# Reshaping a Minibinder Interface on RaiA

The target is RaiA, the ribosome-associated translation inhibitor from a Deltaproteobacteria bacterium.

Target sequence: MKLSVTFRHLETDRAVKQYIQEKVKKLEKYMMNPKEGHVVLSVEKFLHSAEMTMVGDGMTYISEGKDRDLYTAIDQMVEKMDRQIREKREKGKRKNLSQRRKKAKPVE

Starting binder, the first reference: GEEEAEELFARLKALAEASGNPNALILVRYYESAREAHEEGTISEEDFREVQAFYLRVLAEELANQ

Co-folded model of the target and the binder:
Amino acid sequence: MKLSVTFRHLETDRAVKQYIQEKVKKLEKYMMNPKEGHVVLSVEKFLHSAEMTMVGDGMTYISEGKDRDLYTAIDQMVEKMDRQIREKREKGKRKNLSQRRKKAKPVE
Amino acid sequence: GEEEAEELFARLKALAEASGNPNALILVRYYESAREAHEEGTISEEDFREVQAFYLRVLAEELANQ
């Protein structure tokens, strides 16, 4: 997946980029066709924000994390994104299986 | 160019507002926040162009999928 990271009011940090890339690579395993993602990291006063938008499987996923610690904000963002991907994938499985069983199991 | 991007965004924003699609409305807000940050000088021209292109693509796709 193509992933880009924007730093707002923060100096660009290769270690932070690598941390995000490794966490996001784990998320891709739950997606059939990940396309593209973007992360915006920012700080205002002492509150760090991490906002992510990701597209794949015909779906858009949006999450955020906030904390005084940048890595904690990133972890929250990733955890919320993981939950969304898993929930949408599980809902898709249930709809597909239910529809198949209703259509493929005629009452005899 | 920038004028074409802003014209496209204006069209996508109008579609998002008409549709009431929650994800599209969030993406509109993210685009506007990035533009404001660029106008204030808090992100570079290069970073803004990248995020602008991303949000326009994602917003267009989101509205096309409803």

Nobody has measured binding here: the structures and the effects described below are all computed by a structure prediction model.

## Helix 2 and the loop after it

Q: In helix 2 of the binder, what does the substitution isoleucine 26 to threonine do?

A: It is predicted to be advantageous, and the mutant becomes the new reference. Ile26 packs on the target's Ile62, and Thr26 still does, with a smaller and more polar side chain. The contact is the same in kind, so the contacts don't explain the gain.

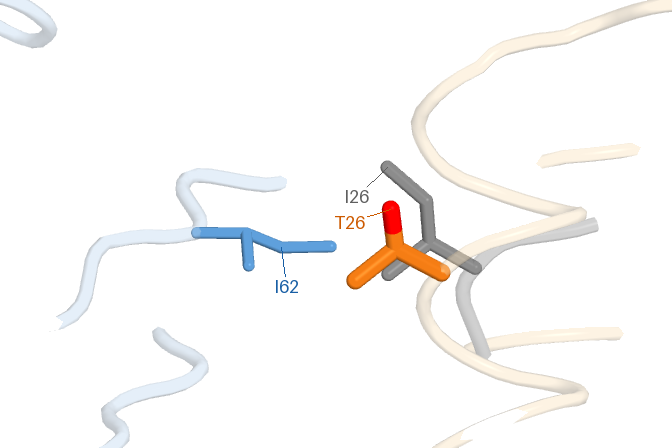
Isoleucine 26 to threonine, with the old side chain in gray, the new one in orange and the target's Ile62 in blue. Here and below, any dashes link polar atoms that lie close in one sampled model; the discussion ignores those that don't recur across predictions.

Q: Next come two substitutions together: tyrosine 30 to arginine in helix 2, and threonine 42 to serine in the loop. How does the pair fare?

A: Predicted affinity increases, and both changes are carried forward. Tyr30 packs on the target's Glu51 and Ile62. Arg30 gives up the Ile62 contact but forms a salt bridge with Glu51, and its side chain hydrogen-bonds to Thr53 and to the backbone of Met52 and Ser63. At position 42, packing on the target's His9 gives way to a hydrogen bond with it. A positive charge beside Glu51 is a likely reason for the gain, though the two changes are not separated.

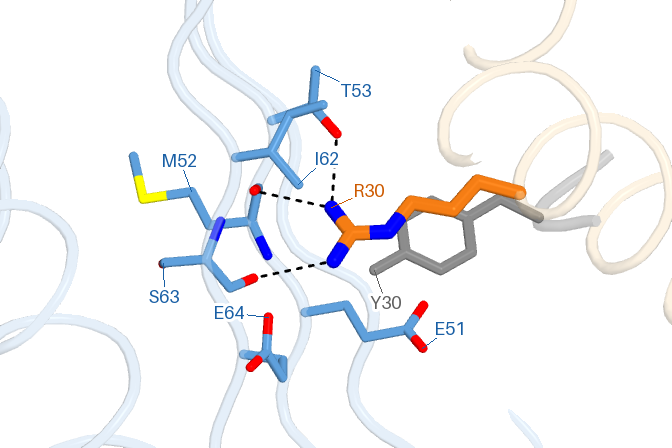
Tyrosine 30 to arginine, shown with target residues Glu51, Met52, Thr53, Ile62, Ser63 and Glu64.

## Helix 3 against the strands

Q: In helix 3, arginine 57 changes to aspartate and valine 58 to tryptophan. What is the combined effect?

A: The pair is predicted to be strongly damaging, so the reference stands. Before the change, Arg57 forms a salt bridge with the target's Glu36, though it also lies near the like-charged Lys2, and Val58 packs on the target's Val55. The model can't place the mutant with confidence, so there are no new contacts to read. Aspartate would bring a negative charge towards Glu36, and tryptophan is far bulkier than valine; either could plausibly contribute.

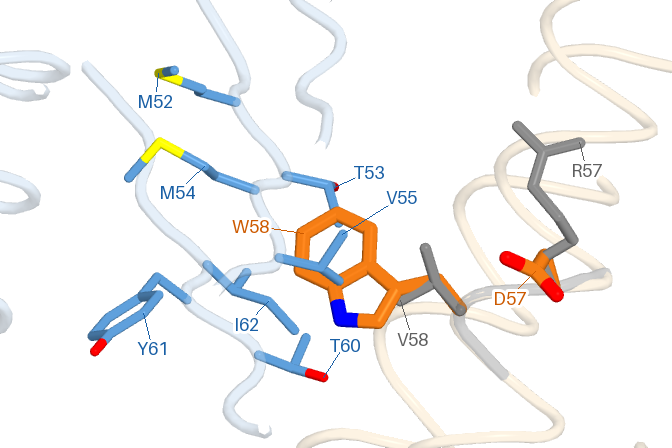
Valine 58 to tryptophan and arginine 57 to aspartate, laid onto the earlier design's pose near target residues Met52 to Val55 and Thr60 to Ile62.

Q: Phenylalanine 54 to isoleucine is a single substitution in helix 3. Does the smaller hydrophobic residue serve as well?

A: No: predicted affinity is far lower, and Phe54 stays. It packs on the target's Glu36, Gly37, His38 and Thr53. With isoleucine the model again finds no placement it trusts. The likely loss is the broad, flat aromatic ring, which a branched aliphatic side chain can't replace.

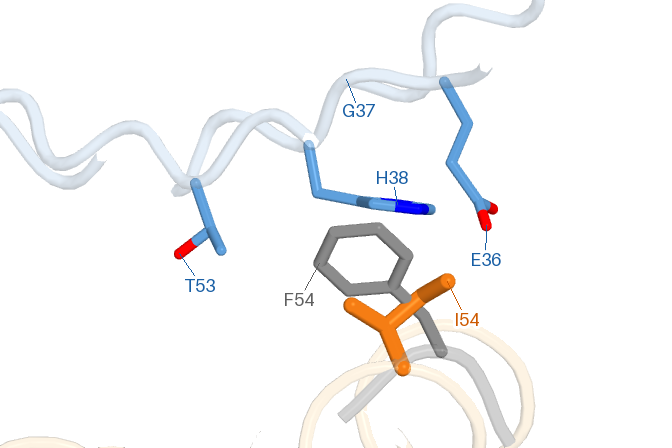
Phenylalanine 54 to isoleucine, beside target residues Glu36, Gly37, His38 and Thr53.

## Between the two helices

Q: Back in helix 2, what follows from serine 33 to glycine?

A: This one is predicted to strengthen binding, and Gly33 joins the reference. Ser33 hydrogen-bonds to the target's Arg8, while Gly33, with no side chain, hardly touches it. Two other hydrogen bonds also go, from the binder's Ser42 to His9 and from its Glu62 to Thr60. On contacts alone the mutant looks poorer, so the gain is unexplained.

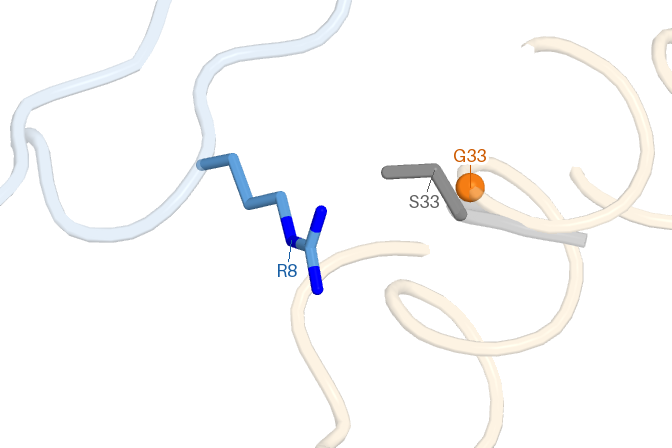
Serine 33 to glycine, next to the target's Arg8.

Q: What if arginine 30 goes back to tyrosine while arginine 57, in helix 3, becomes proline?

A: The double mutant is predicted to bind much more weakly, and neither change is kept. Tyr30 packs on the target's Glu51 and Ile62 but loses the salt bridge and hydrogen bonds of Arg30. Pro57 makes no lasting contact, so the salt bridge to the target's Glu36 is lost. Proline also tends to disrupt helices, which may add to the damage, but the two effects can't be told apart.

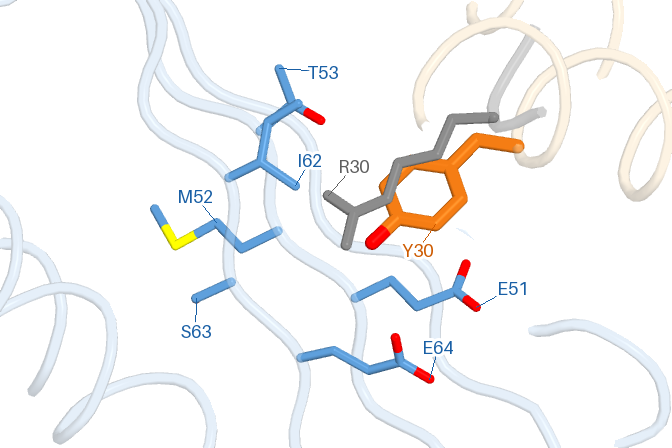
Arginine 30 to tyrosine, with target residues Glu51, Met52, Thr53, Ile62, Ser63 and Glu64.

Q: Valine 58 to alanine trims a side chain in helix 3. How much does that matter?

A: It is predicted to be tolerated, with affinity about level, and the reference keeps valine. Val58 packs on the target's Val55 and Thr60; Ala58 only grazes them. The binder's Leu27 picks up a contact with Thr60, which may offset part of the loss.

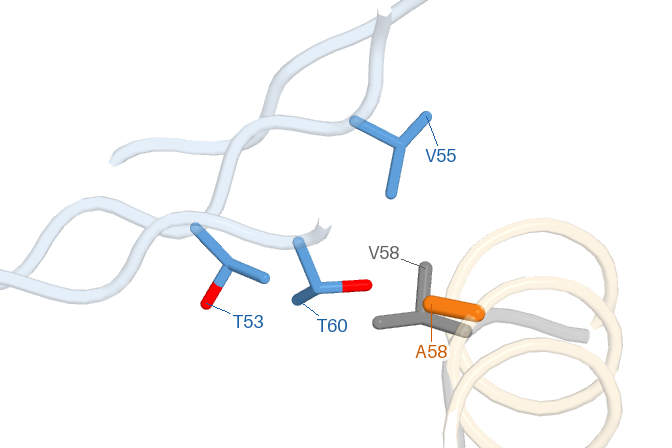
Valine 58 to alanine, near target residues Thr53, Val55 and Thr60.

Q: What does glutamate 36 to arginine do in the binder's helix 2?

A: Predicted affinity decreases sharply, and the substitution is dropped. The binder's Glu36 forms a salt bridge with the target's Arg8, whereas Arg36 has no stable contact. The binder's Glu40 loses its own salt bridge to Arg8 as well. Repulsion between two positive charges is the probable cause.

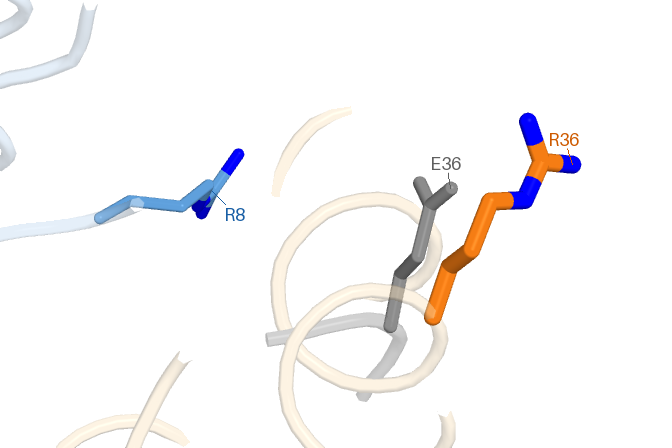
Glutamate 36 to arginine in the binder, facing the target's Arg8.

## Around the target's Thr60 and Arg8

Q: Asparagine 23 to lysine, in helix 2, is paired with glutamate 61 to isoleucine, in helix 3. Where does that leave the design?

A: The pair is predicted to be advantageous, and both substitutions enter the reference. Asn23 packs on the target's Ile62. Lys23 keeps that contact and adds side-chain hydrogen bonds to Thr60 and its backbone, despite sitting near the like-charged Lys88. Glu61 has no lasting contact, while Ile61 packs on Thr60. More contact with Thr60 may explain the gain, but the shares of the two changes are unknown.

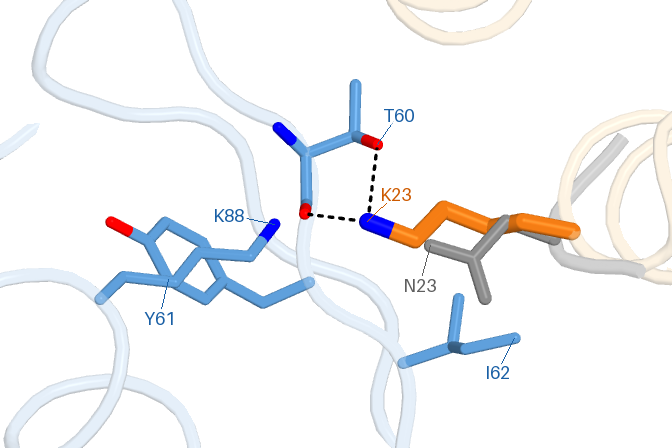
Asparagine 23 to lysine, with target residues Thr60, Tyr61, Ile62 and Lys88.

Q: Alanine 37 to glycine, in helix 2, now joins glutamate 50 to alanine, in helix 3. What is the result?

A: Together they are predicted to weaken binding, and the reference is unchanged. Ala37 packs on the target's Arg8, and Gly37 scarcely reaches it. Glu50 forms a salt bridge with the target's Lys2, which alanine can't make. Glycine also tends to loosen helices, a possible factor, but this mutant alone doesn't show which change costs more.

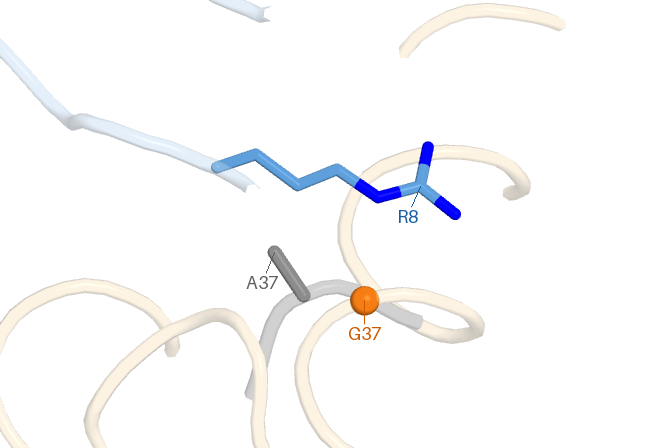
Alanine 37 to glycine in the binder, beside the target's Arg8.

Q: How do glutamate 36 to glutamine and phenylalanine 54 to tryptophan behave together?

A: They are predicted to be severely damaging, and both are left behind. Gln36 is neutral and loses the salt bridge to the target's Arg8. Trp54 keeps every target contact of Phe54 and adds Met54 and Val55, so its contacts give no warning of trouble. Its extra bulk may be hard to fit, but that is only a guess.

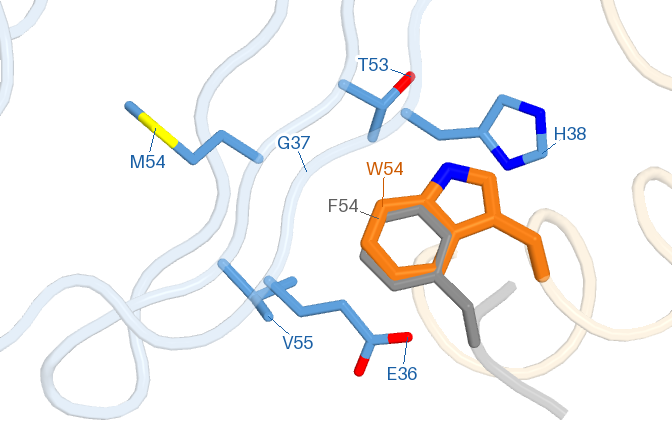
Phenylalanine 54 to tryptophan in the binder, with target residues Glu36, Gly37, His38, Thr53, Met54 and Val55.

Q: What happens when arginine 30 reverts to tyrosine and serine 42 to threonine, restoring both starting residues?

A: Predicted affinity is much lower than the reference's, so arginine and serine remain. Tyr30 again packs on the target's Glu51 and Ile62 without the salt bridge or hydrogen bonds. Thr42 packs on Arg8 just as Ser42 does. The loss of charge pairing at position 30 is the likelier cause, though the changes are tested only together.

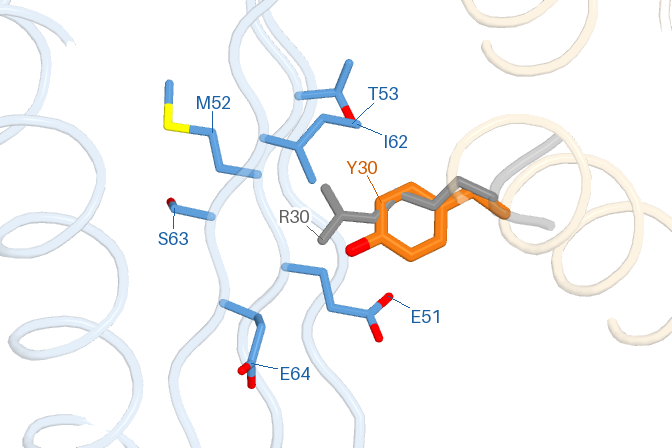
Arginine 30 to tyrosine, among target residues Glu51, Met52, Thr53, Ile62, Ser63 and Glu64.

## The loop and both helices again

Q: Serine 42 to glycine, in the loop, comes with valine 58 to asparagine, in helix 3. Is the pair accepted?

A: It is predicted to be highly damaging, and the reference holds. Ser42 packs on the target's Arg8, while Gly42 makes only slight contact with Phe7. Val58 packs on Thr53, Val55 and Thr60; Asn58 keeps only Val55 and gains a hydrogen bond to the target's Glu36. A polar group in a largely hydrophobic contact may be costly, but the glycine could matter too.

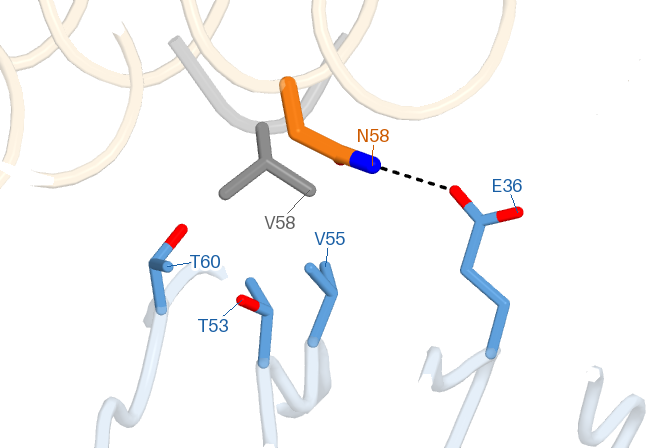
Valine 58 to asparagine, with target residues Glu36, Thr53, Val55 and Thr60.

Q: Does glutamate 36 to arginine behave differently now that Lys23 and Ile61 are in place?

A: It doesn't: the substitution is again predicted to weaken binding greatly, and is set aside. The salt bridges to the target's Arg8 from the binder's Glu36 and Glu40 both disappear. Like charges again offer the simplest explanation.

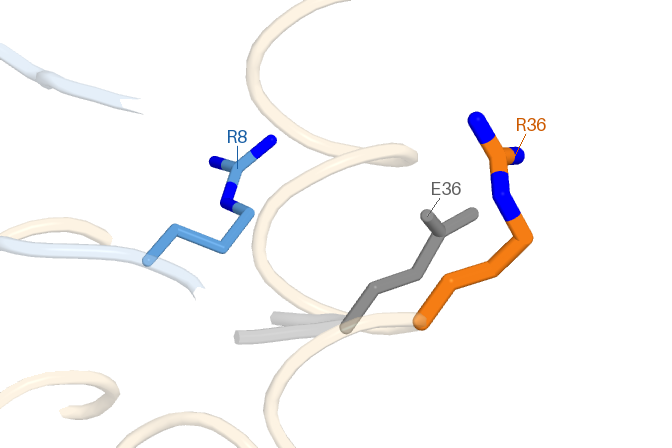
Glutamate 36 to arginine in the binder, set against the target's Arg8 in the later reference.

Q: What does glutamate 50 to alanine do on its own?

A: Alone, it is predicted to be tolerated, with no clear change in affinity, and the reference keeps glutamate. The salt bridge to the target's Lys2 is lost, yet little seems to depend on it. This suggests that the earlier loss alongside alanine 37 to glycine came mainly from the glycine, or from the combination.

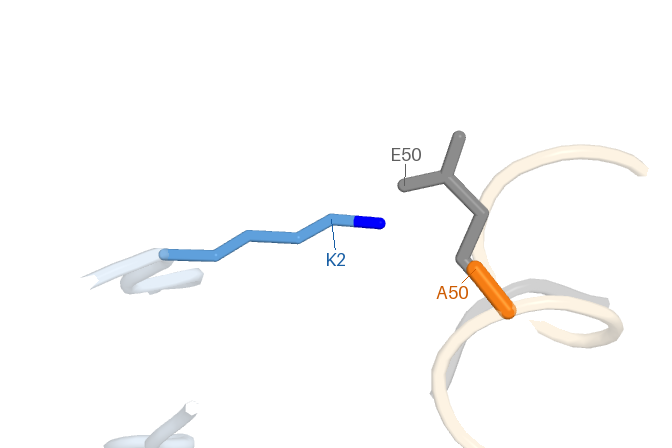
Glutamate 50 to alanine, near the target's Lys2.

Q: And glutamate 36 to glutamine with valine 58 to alanine?

A: Predicted affinity is essentially unchanged, and the reference stays as it is. Gln36 barely reaches the target's Arg8, and Ala58 touches Thr53, Val55 and Thr60 only lightly. The binder's Phe54 and Ile61 gain packing on Val55, which may compensate. Since glutamine is accepted here, the tryptophan at 54 looks the likelier culprit in the earlier pair.

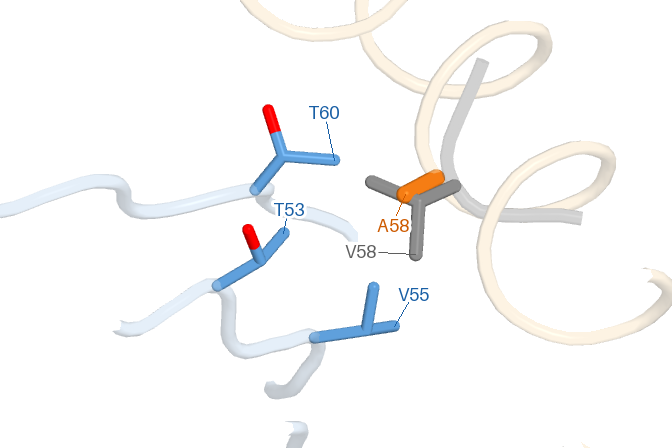
Valine 58 to alanine, next to target residues Thr53, Val55 and Thr60.

Q: Finally, what does valine 51 to leucine bring to helix 3?

A: The longer side chain is predicted to be tolerated, without a clear gain, and valine stays. Val51 packs on the target's His38; Leu51 also reaches Thr6 and Val40. Contacts lost elsewhere, including Arg30 with Ile62, may cancel the benefit.

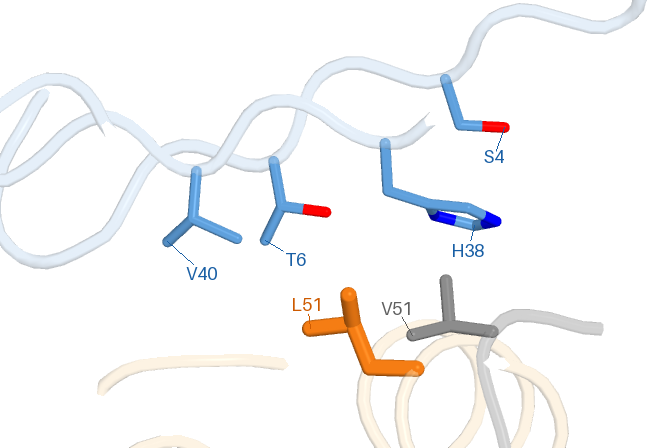
Valine 51 to leucine, with target residues Ser4, Thr6, His38 and Val40.

## The final design

The best design is the reference with Lys23, Thr26, Arg30, Gly33, Ser42 and Ile61, and its predicted affinity is far higher than the starting binder's.

Final binder: GEEEAEELFARLKALAEASGNPKALTLVRRYEGAREAHEEGSISEEDFREVQAFYLRVLAIELANQ

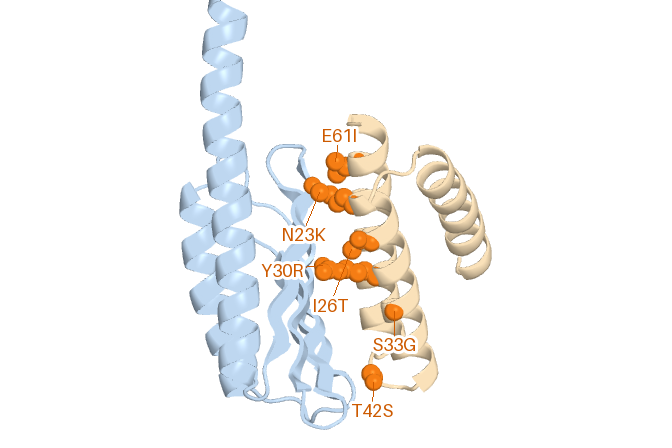
The whole final complex, with the target in pale blue, the binder in pale orange and the side chains that differ from the start as orange spheres.

## What this target wants from a binder

The predictions favor an aromatic phenylalanine at position 54, against the target's Glu36, Gly37, His38 and Thr53. Isoleucine fails there, and tryptophan probably does too. They also favor arginine at 30, where it can pair with Glu51, although each test of that position includes a second change.

Near the target's Arg8, position 36 should not be positive. Glutamate suits it and neutral glutamine can be accepted, while arginine is heavily penalized both times. Alanine at 37 looks preferable to glycine, with some doubt.

At 58, a small hydrophobic residue is enough: valine and alanine do equally well, while tryptophan and asparagine appear only in damaging pairs. Arginine at 57 is best kept, as aspartate and proline also appear only in such pairs. Lysine at 23 and isoleucine at 61 are favored together, around Thr60.

Positions 50 and 51 are more forgiving. Threonine at 26 and glycine at 33 are favored for reasons the contacts don't reveal, a reminder that counting contacts is not enough to predict an outcome.